The target was a two-component system response regulator from Actinomycetes.

Target sequence: MIRVLLADDEAMIRAGVAAILSADDDIEVVSEAGDGREAVEQARRTRPDVALVDIRMPRLGGLAAVEEIRGLLPGTGVIMLTTLRRGRLHRARPRR

Starting minibinder: SLYEKYGRVAKKTAEWAEKNGIEIDLDILDPNGNTAILKRDGRFALSDPDNEEAVRVLREILQ

The two are predicted to dock like this:
């Protein structure tokens, strides 16, 4: 059983990725987080095998969360996810 | 192995992205500070090319 923390600030992406991960009977999404601070808290609490973290989270920053998780949980692997923000599906708004 | 875990999660995430028409990059950071960059076209790059377990596992999973 692969225990996964999923951290992404976009609820639709987080729900879709959680669903496809959970469809694999060897994978369990043991916690979810919507920002970098919550990701660190959930990682400490649940001690996942893998933290799948959206690096482009707009607050604390996914990179800072990744560094903290790796320092706290030396046995946890991190996968950094970068979505390339294709507006032709769900996103229309420019950021500024 | 750790790379079997990483690869399985990465593959499912890539499957989700393909199903939804979303382009993504995945960067795998192992506990020893090594990285593996996974591209949509099935190529990957390692910061430590001597990590033979990672190479073997990722090639099998991305097949």
């Amino acid at each position: 059983m692969i225990r996964v923390l999923l951290a992404d600030d976009e609820a639709m992406i987080r729900a879709g990725v959680a669903a496809i991960l959970s469809a694999d009977d060897d994978i369990e999404v043991v916690s979810e987080a919507g920002d970098g601070r919550e990701a660190v808290e959930q990682a400490r609490r649940t001690r996942p095998d893998v933290a799948l973290v959206d690096i482009r989270m707009p607050r604390l920053g996914g990179l800072a969360a990744v560094e903290e998780i790796r320092g706290l949980l030396p046995g946890t692997g991190v996968i950094m996810l970068t979505t390339l923000r294709r507006g032709r599906l769900h996103r229309a708004r420019p950021r500024r | 192995s750790l790379y079997e875990k990483y690869g399985r999660v990465a593959k499912k995430t890539a499957e989700w992205a393909e199903k939804n028409g979303i382009e993504i990059d995945l960067d795998i950071l192992d506990p020893n500070g090594n990285t593996a960059i996974l591209k949509r076209d099935g190529r990957f790059a390692l910061s430590d090319p001597d990590n033979e377990e990672a190479v073997r596992v990722l090639r099998e999973i991305l097949q």

All structures and binding outcomes described here were computed rather than measured.

## Variant 1

The starting binder, the first template, received K to Y at position 5 and G to E at position 33. K5 had packed against target I2 and formed a salt bridge with target D49, while G33 grazed target R70. Predicted affinity hardly moved, and neither change was kept. Y5 retained only the I2 contact, suggesting that the salt bridge was dispensable.

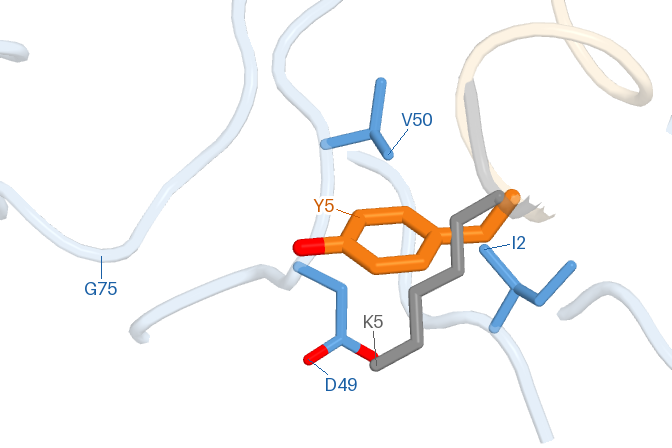
K to Y at position 5 near target I2 and D49, with the old side chain gray, the new one orange and target residues blue. Each close-up shows one of several predicted models, with close polar atoms joined by dashes; the text counts only contacts that most of the models share.

## Variant 2

K to Y at position 5 was combined with K to S at 12 and L to E at 29. K12 had contacted target L21 and D24, and L29 target R70, V78 and M80. This variant ranked worse. S12 scarcely reached the target, and E29 kept its backbone hydrogen bond to V78 but stopped packing against V78 and M80. Lost nonpolar contact was the likely cost.

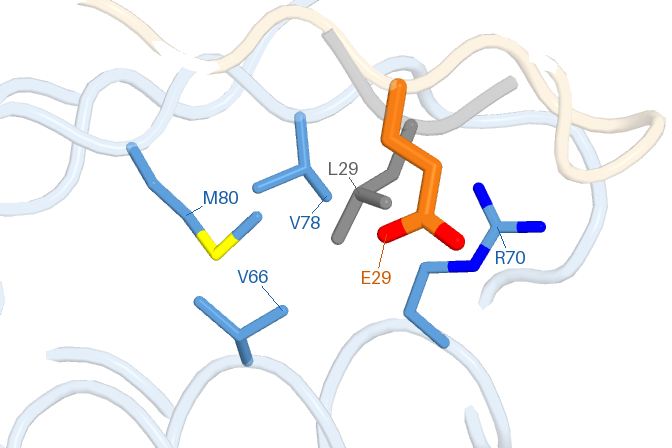
L to E at position 29, with target R70, V78 and M80.

## Variant 3

The first helix received K to N at position 5, beside target I2 and D49, and V to P at 9, where valine rested on target V50 and I79. The modelled interaction became far weaker. No reliable binding arrangement emerged, plausibly because proline, lacking a backbone amide hydrogen, disrupted the helix.

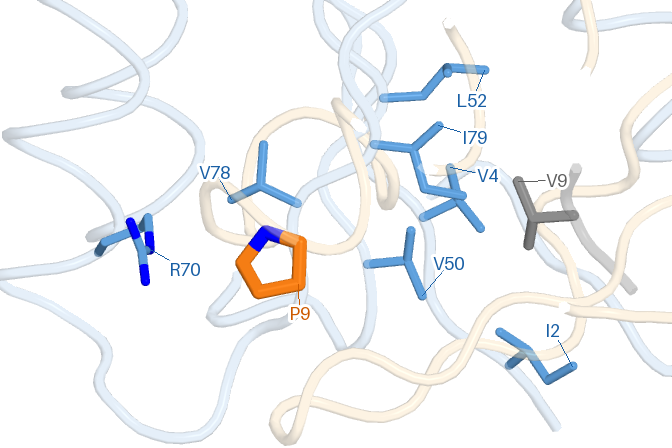
V to P at position 9, overlaid on the template's pose near target V50 and I79.

## Variant 4

The changes were W to Y at position 16 and D to T at 25. W16 had covered target I13, G16, V17 and I20, and D25 had paired with the backbone of target T82. The ranking was essentially unchanged, and the template stayed. These contacts survived, probably because tyrosine supplied another aromatic face and the pairing required only backbone atoms.

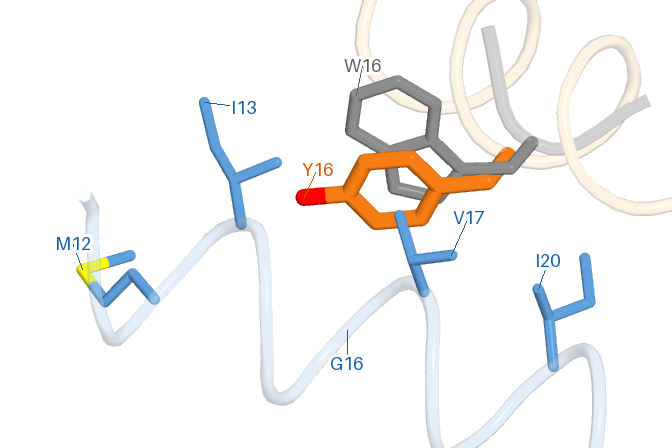
W to Y at position 16, with target I13, G16, V17 and I20.

## Variant 5

This variant carried V to I at position 9, L to V at 26 and L to E at 29. L26, in the binder's first strand, had lain against target I79 and L81. Predicted affinity fell. I9 added target L21 and E29 formed a salt bridge with target R70, but V26 lost I79 and E29 lost packing against target V78 and M80. The gains apparently could not offset poorer strand packing.

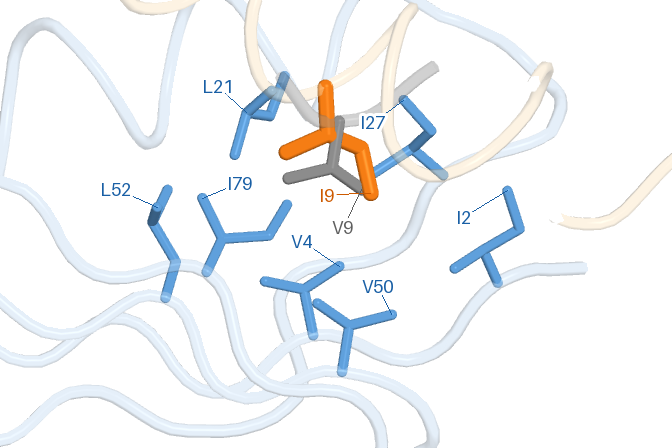
V to I at position 9, with target L21, V50 and I79.

## Variant 6

R to L at position 8 accompanied K to Q at 12. R8 had formed salt bridges with target D24 and D26, and K12 had touched target L21 and D24. The pair was computed to be roughly neutral and was not retained. L8 packed against target I2 and I27 while Q12 hydrogen-bonded to D24, perhaps compensating for the lost salt bridges.

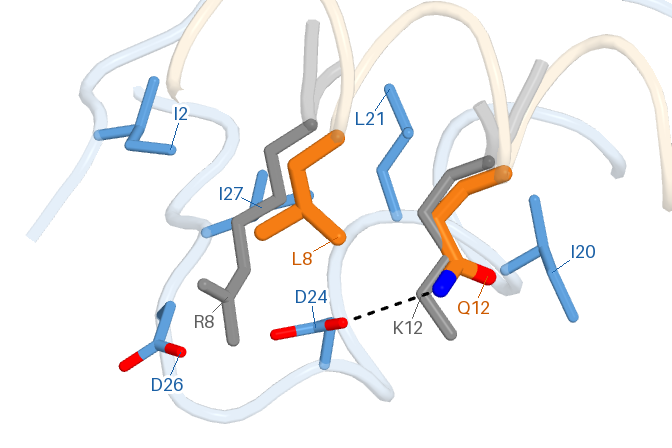
R to L at position 8 and K to Q at 12, with target I2, D24 and I27.

## Variant 7

K to R at position 5 and V to A at 9 altered residues touching target I2 and D49, and V50 and I79, respectively. The variant was predicted to bind worse. R5 reproduced the lysine's contacts, whereas A9 made only glancing ones, so an underfilled hydrophobic patch seemed the likelier cause.

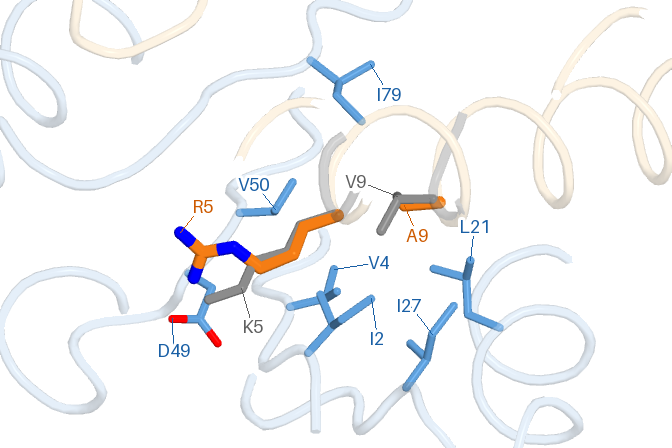
V to A at position 9 and K to R at 5, with target D49, V50 and I79.

## Variant 8

The basic residues touching target D24 were exchanged: R to K at position 8 and K to R at 12. The modelled interaction held steady, leaving the template in place. K8 paired with target D26 and R12 with D24, so either basic side chain appeared to suit this acidic loop.

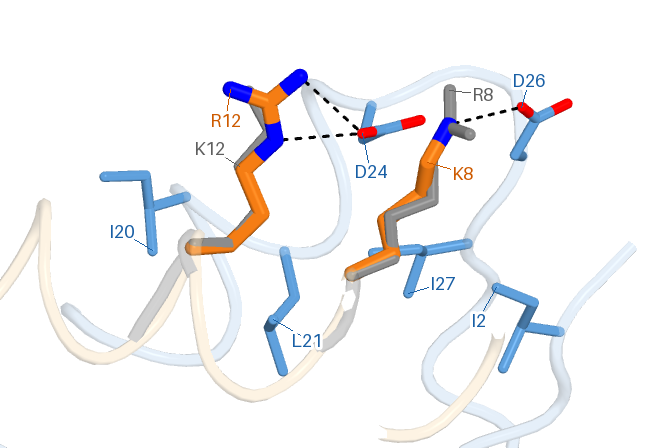
R to K at position 8 and K to R at 12, with target D24 and D26.

## Variant 9

V to A at position 9, L to F at 26 and L to P at 29 replaced side chains contacting the target strand from V78 to L81. Predicted affinity fell sharply. The binder could not be placed with confidence. Proline may have broken the backbone pairing with V78, although the changes were not separated.

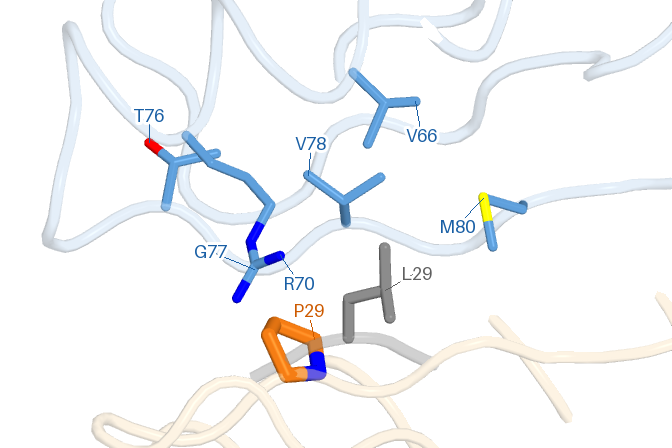
L to P at position 29, overlaid on the template's pose near target V78 and M80.

## Variant 10

The changes were Y to Q at position 6, R to K at 8 and P to S at 31. Y6 had touched target V50 and G77, R8 target I2, D24 and D26, and P31 target G75 and G77. This variant ranked far better and became the template.

Q6 kept the tyrosine's contacts, reached target I79 and hydrogen-bonded to the backbone of target V78. K8 preserved the salt bridges. The backbones of binder S31 and N32 hydrogen-bonded to target R70 in place of binder D30. Glutamine's amide and a loop freed from proline's constraint plausibly improved the polar fit, but no change was tested alone.

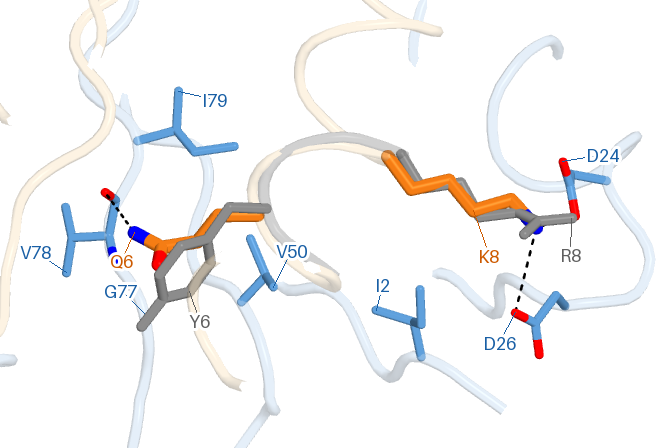
R to K at position 8 and Y to Q at 6, with target D24, D26, V78 and I79.

## Variant 11

The new template received K to I at position 5, previously paired with target D49, and I to E at 28, which had brushed target V78 and I79. The combination was computed to be strongly unfavorable. I5 contacted target I2 and V50, and E28 lay against I79. Because variant 1 had tolerated losing the salt bridge, a carboxylate in nonpolar surroundings was the stronger suspect.

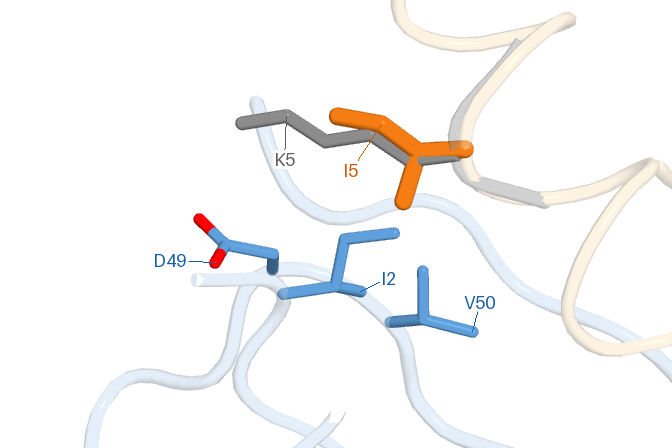
K to I at position 5, with target I2, D49 and V50.

## Variant 12

L to F at position 2, Q to H at 6 and I to M at 22 came together. L2 had contacted target T76 and G77, Q6 had bonded to target V78, and I22 had skimmed target T83 and R85. The modelled interaction weakened greatly. M22 reached target I13, but F2 lost T76, H6 lost the V78 hydrogen bond, and binder S31 and N32 released target R70. Undoing the hydrogen bonds gained in variant 10 probably contributed.

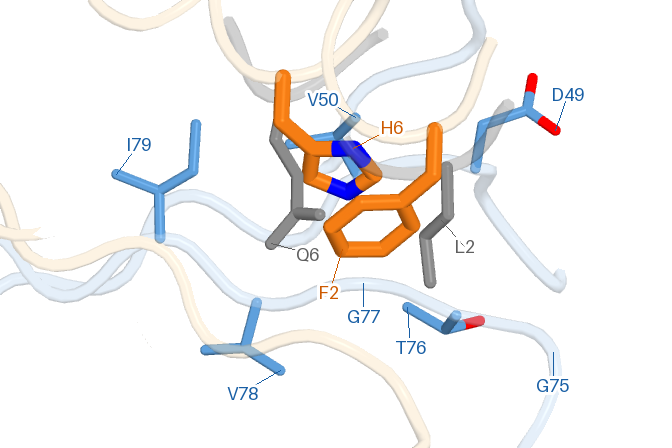
Q to H at position 6 and L to F at 2, with target T76, G77 and V78.

## Variant 13

Y to L at position 3 and K to E at 19 altered helix residues with no persistent target contact. Predicted affinity rose, and both changes entered the template. Neither new residue engaged the target, so the contacts did not explain the gain; an effect on helix stability or overall charge was possible.

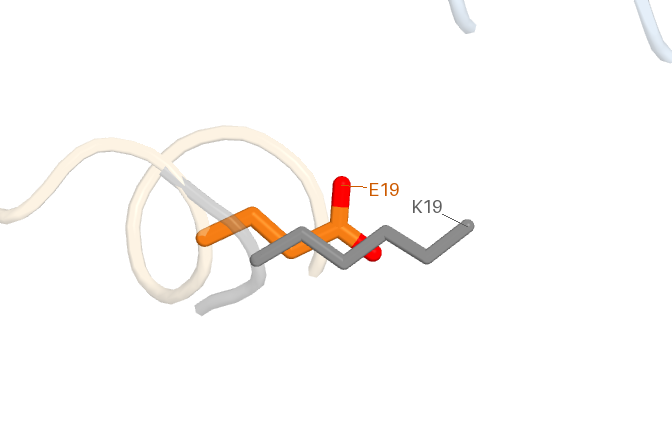
K to E at position 19, with no target residue near enough to draw.

## Variant 14

This variant combined A to D at position 10, G to I at 21 and L to I at 26. A10 had grazed target I79, G21 had no lasting contact, and L26 had packed against target I79 and L81. It ranked far worse. No dependable pose was found; a charge near I79 or a strained loop at position 21 could have been responsible.

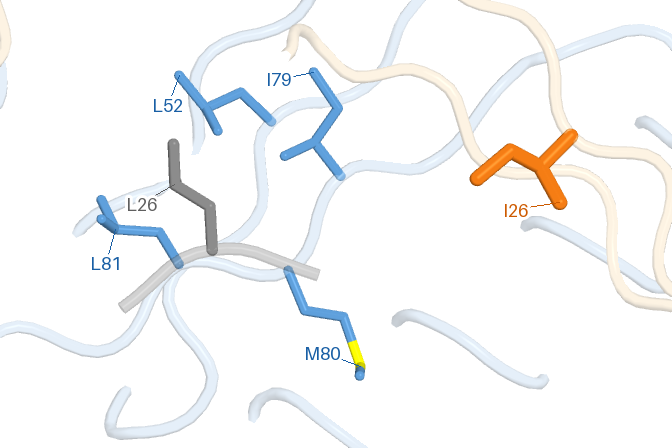
L to I at position 26, overlaid on the template's pose near target I79 and L81.

## Variant 15

V to F at position 9 was paired with D to S at 27. V9 had nestled among target L21, V50 and I79, and D27 had paired with target M80. Predicted affinity dropped steeply, and the binding geometry became uncertain. Serine could in principle keep the backbone pairing, making crowding by phenylalanine the more plausible explanation.

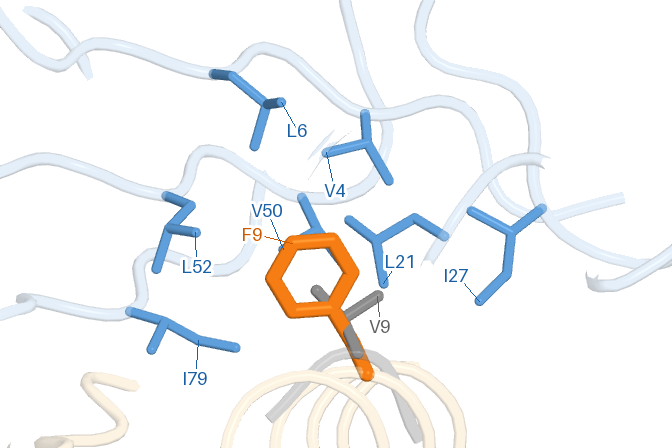
V to F at position 9, with target L21, V50 and I79.

## Variant 16

A to T at position 10, near target I79, accompanied L to Y at 29, which had rested on target V78 and M80. The variant was predicted to bind far worse. T10 remained marginal, while Y29 kept the leucine's contacts and added target R70. However, binder Q6, T13 and D27 lost packing against target V50, V17 and M80, respectively, suggesting that added bulk shifted the binder.

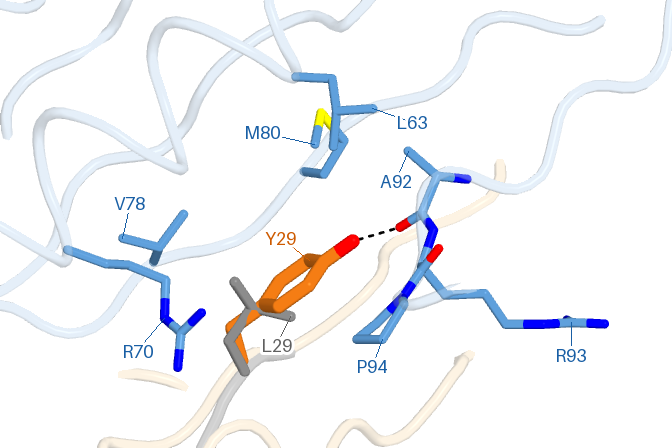
L to Y at position 29, with target R70, V78 and M80.

## Variant 17

The changes were K to E at position 12, G to M at 21 and G to P at 33. K12 had formed a salt bridge with target D24, whereas the glycines had little or no target contact. The modelled interaction was much weaker, with no trustworthy pose. Repulsion from D24 and reduced loop flexibility were both possible causes.

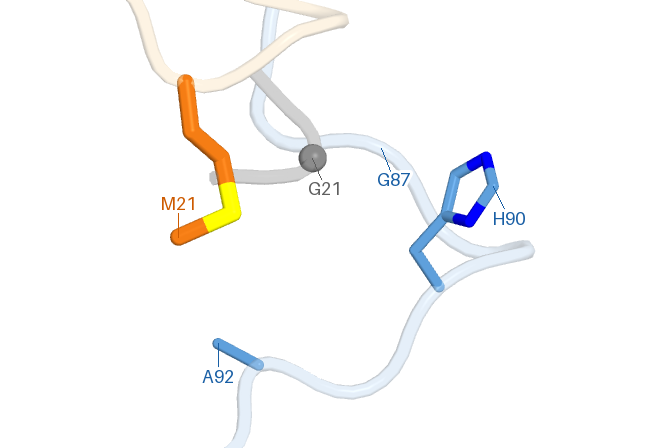
G to M at position 21, overlaid on the template's pose near target G87, H90 and A92.

## Variant 18

I to F at position 24 and L to I at 26 altered strand residues resting on target L81. Together they were computed to be highly unfavorable. F24 added target T83, but I26 and binder I28 both lost target I79, suggesting that side-chain shape mattered here as well as hydrophobicity.

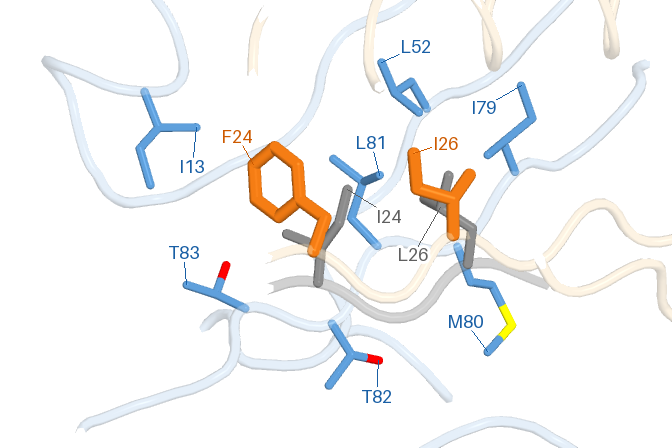
I to F at position 24 and L to I at 26, with target I79, L81 and T83.

## Variant 19

This variant carried K to R at position 8, E to R at 18 and I to V at 24. K8 had engaged target I2, D24, D26 and I27, E18 had no stable contact, and I24 had touched target L81. It ranked much worse. V24 kept L81 and R18 stayed unengaged, but R8 retained only I2, and binder K12 lost its D24 salt bridge. Arginine at position 8 had been tolerated earlier, so the combination may have unsettled the helix.

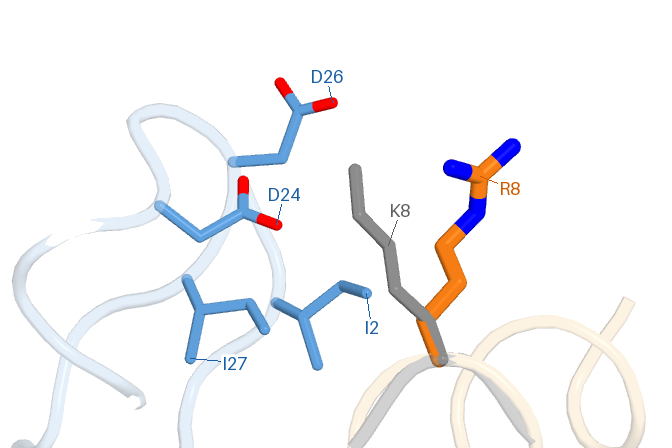
K to R at position 8, with target I2, D24, D26 and I27.

## Final design and target preferences

The best design was variant 13, which ranked far better than the start. It carried Y to L at position 3, Y to Q at 6, R to K at 8, K to E at 19 and P to S at 31.

Final sequence: SLLEKQGKVAKKTAEWAEENGIEIDLDILDSNGNTAILKRDGRFALSDPDNEEAVRVLREILQ

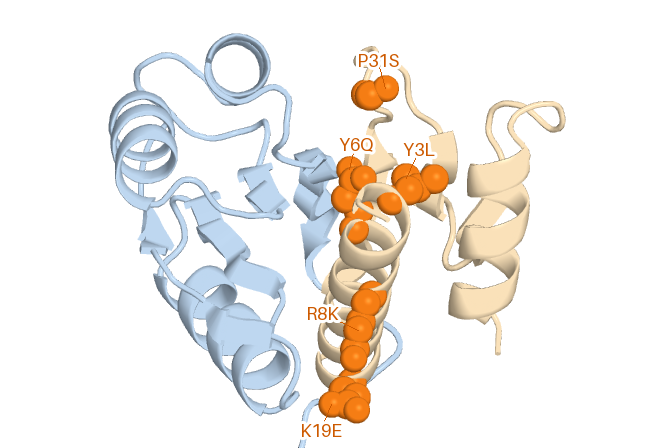
The final complex, with the target pale blue, the binder pale orange and side chains differing from the start as orange spheres.

The predictions favored a binder strand whose positions 23, 25, 27 and 29 paired with the backbones of target L84, T82, M80 and V78. Aliphatic binder residues I24, L26, I28 and L29 covered target V78 to L81. On the binder helix, they favored a medium-sized hydrophobic residue at 9, an aromatic at 16, and glutamine at 6 to reach the target backbone, alongside serine at 31 in the loop meeting target R70. Lysines at 5, 8 and 12 complemented the target's aspartates, although some uncharged replacements were tolerated.

Judging from combined changes, the predictions argued against proline within the contacting helix or strand, alanine or phenylalanine at 9, reshaping the strand's aliphatic residues, acidic side chains at 10, 12, 28 or 29, and replacing the loop glycine at 21.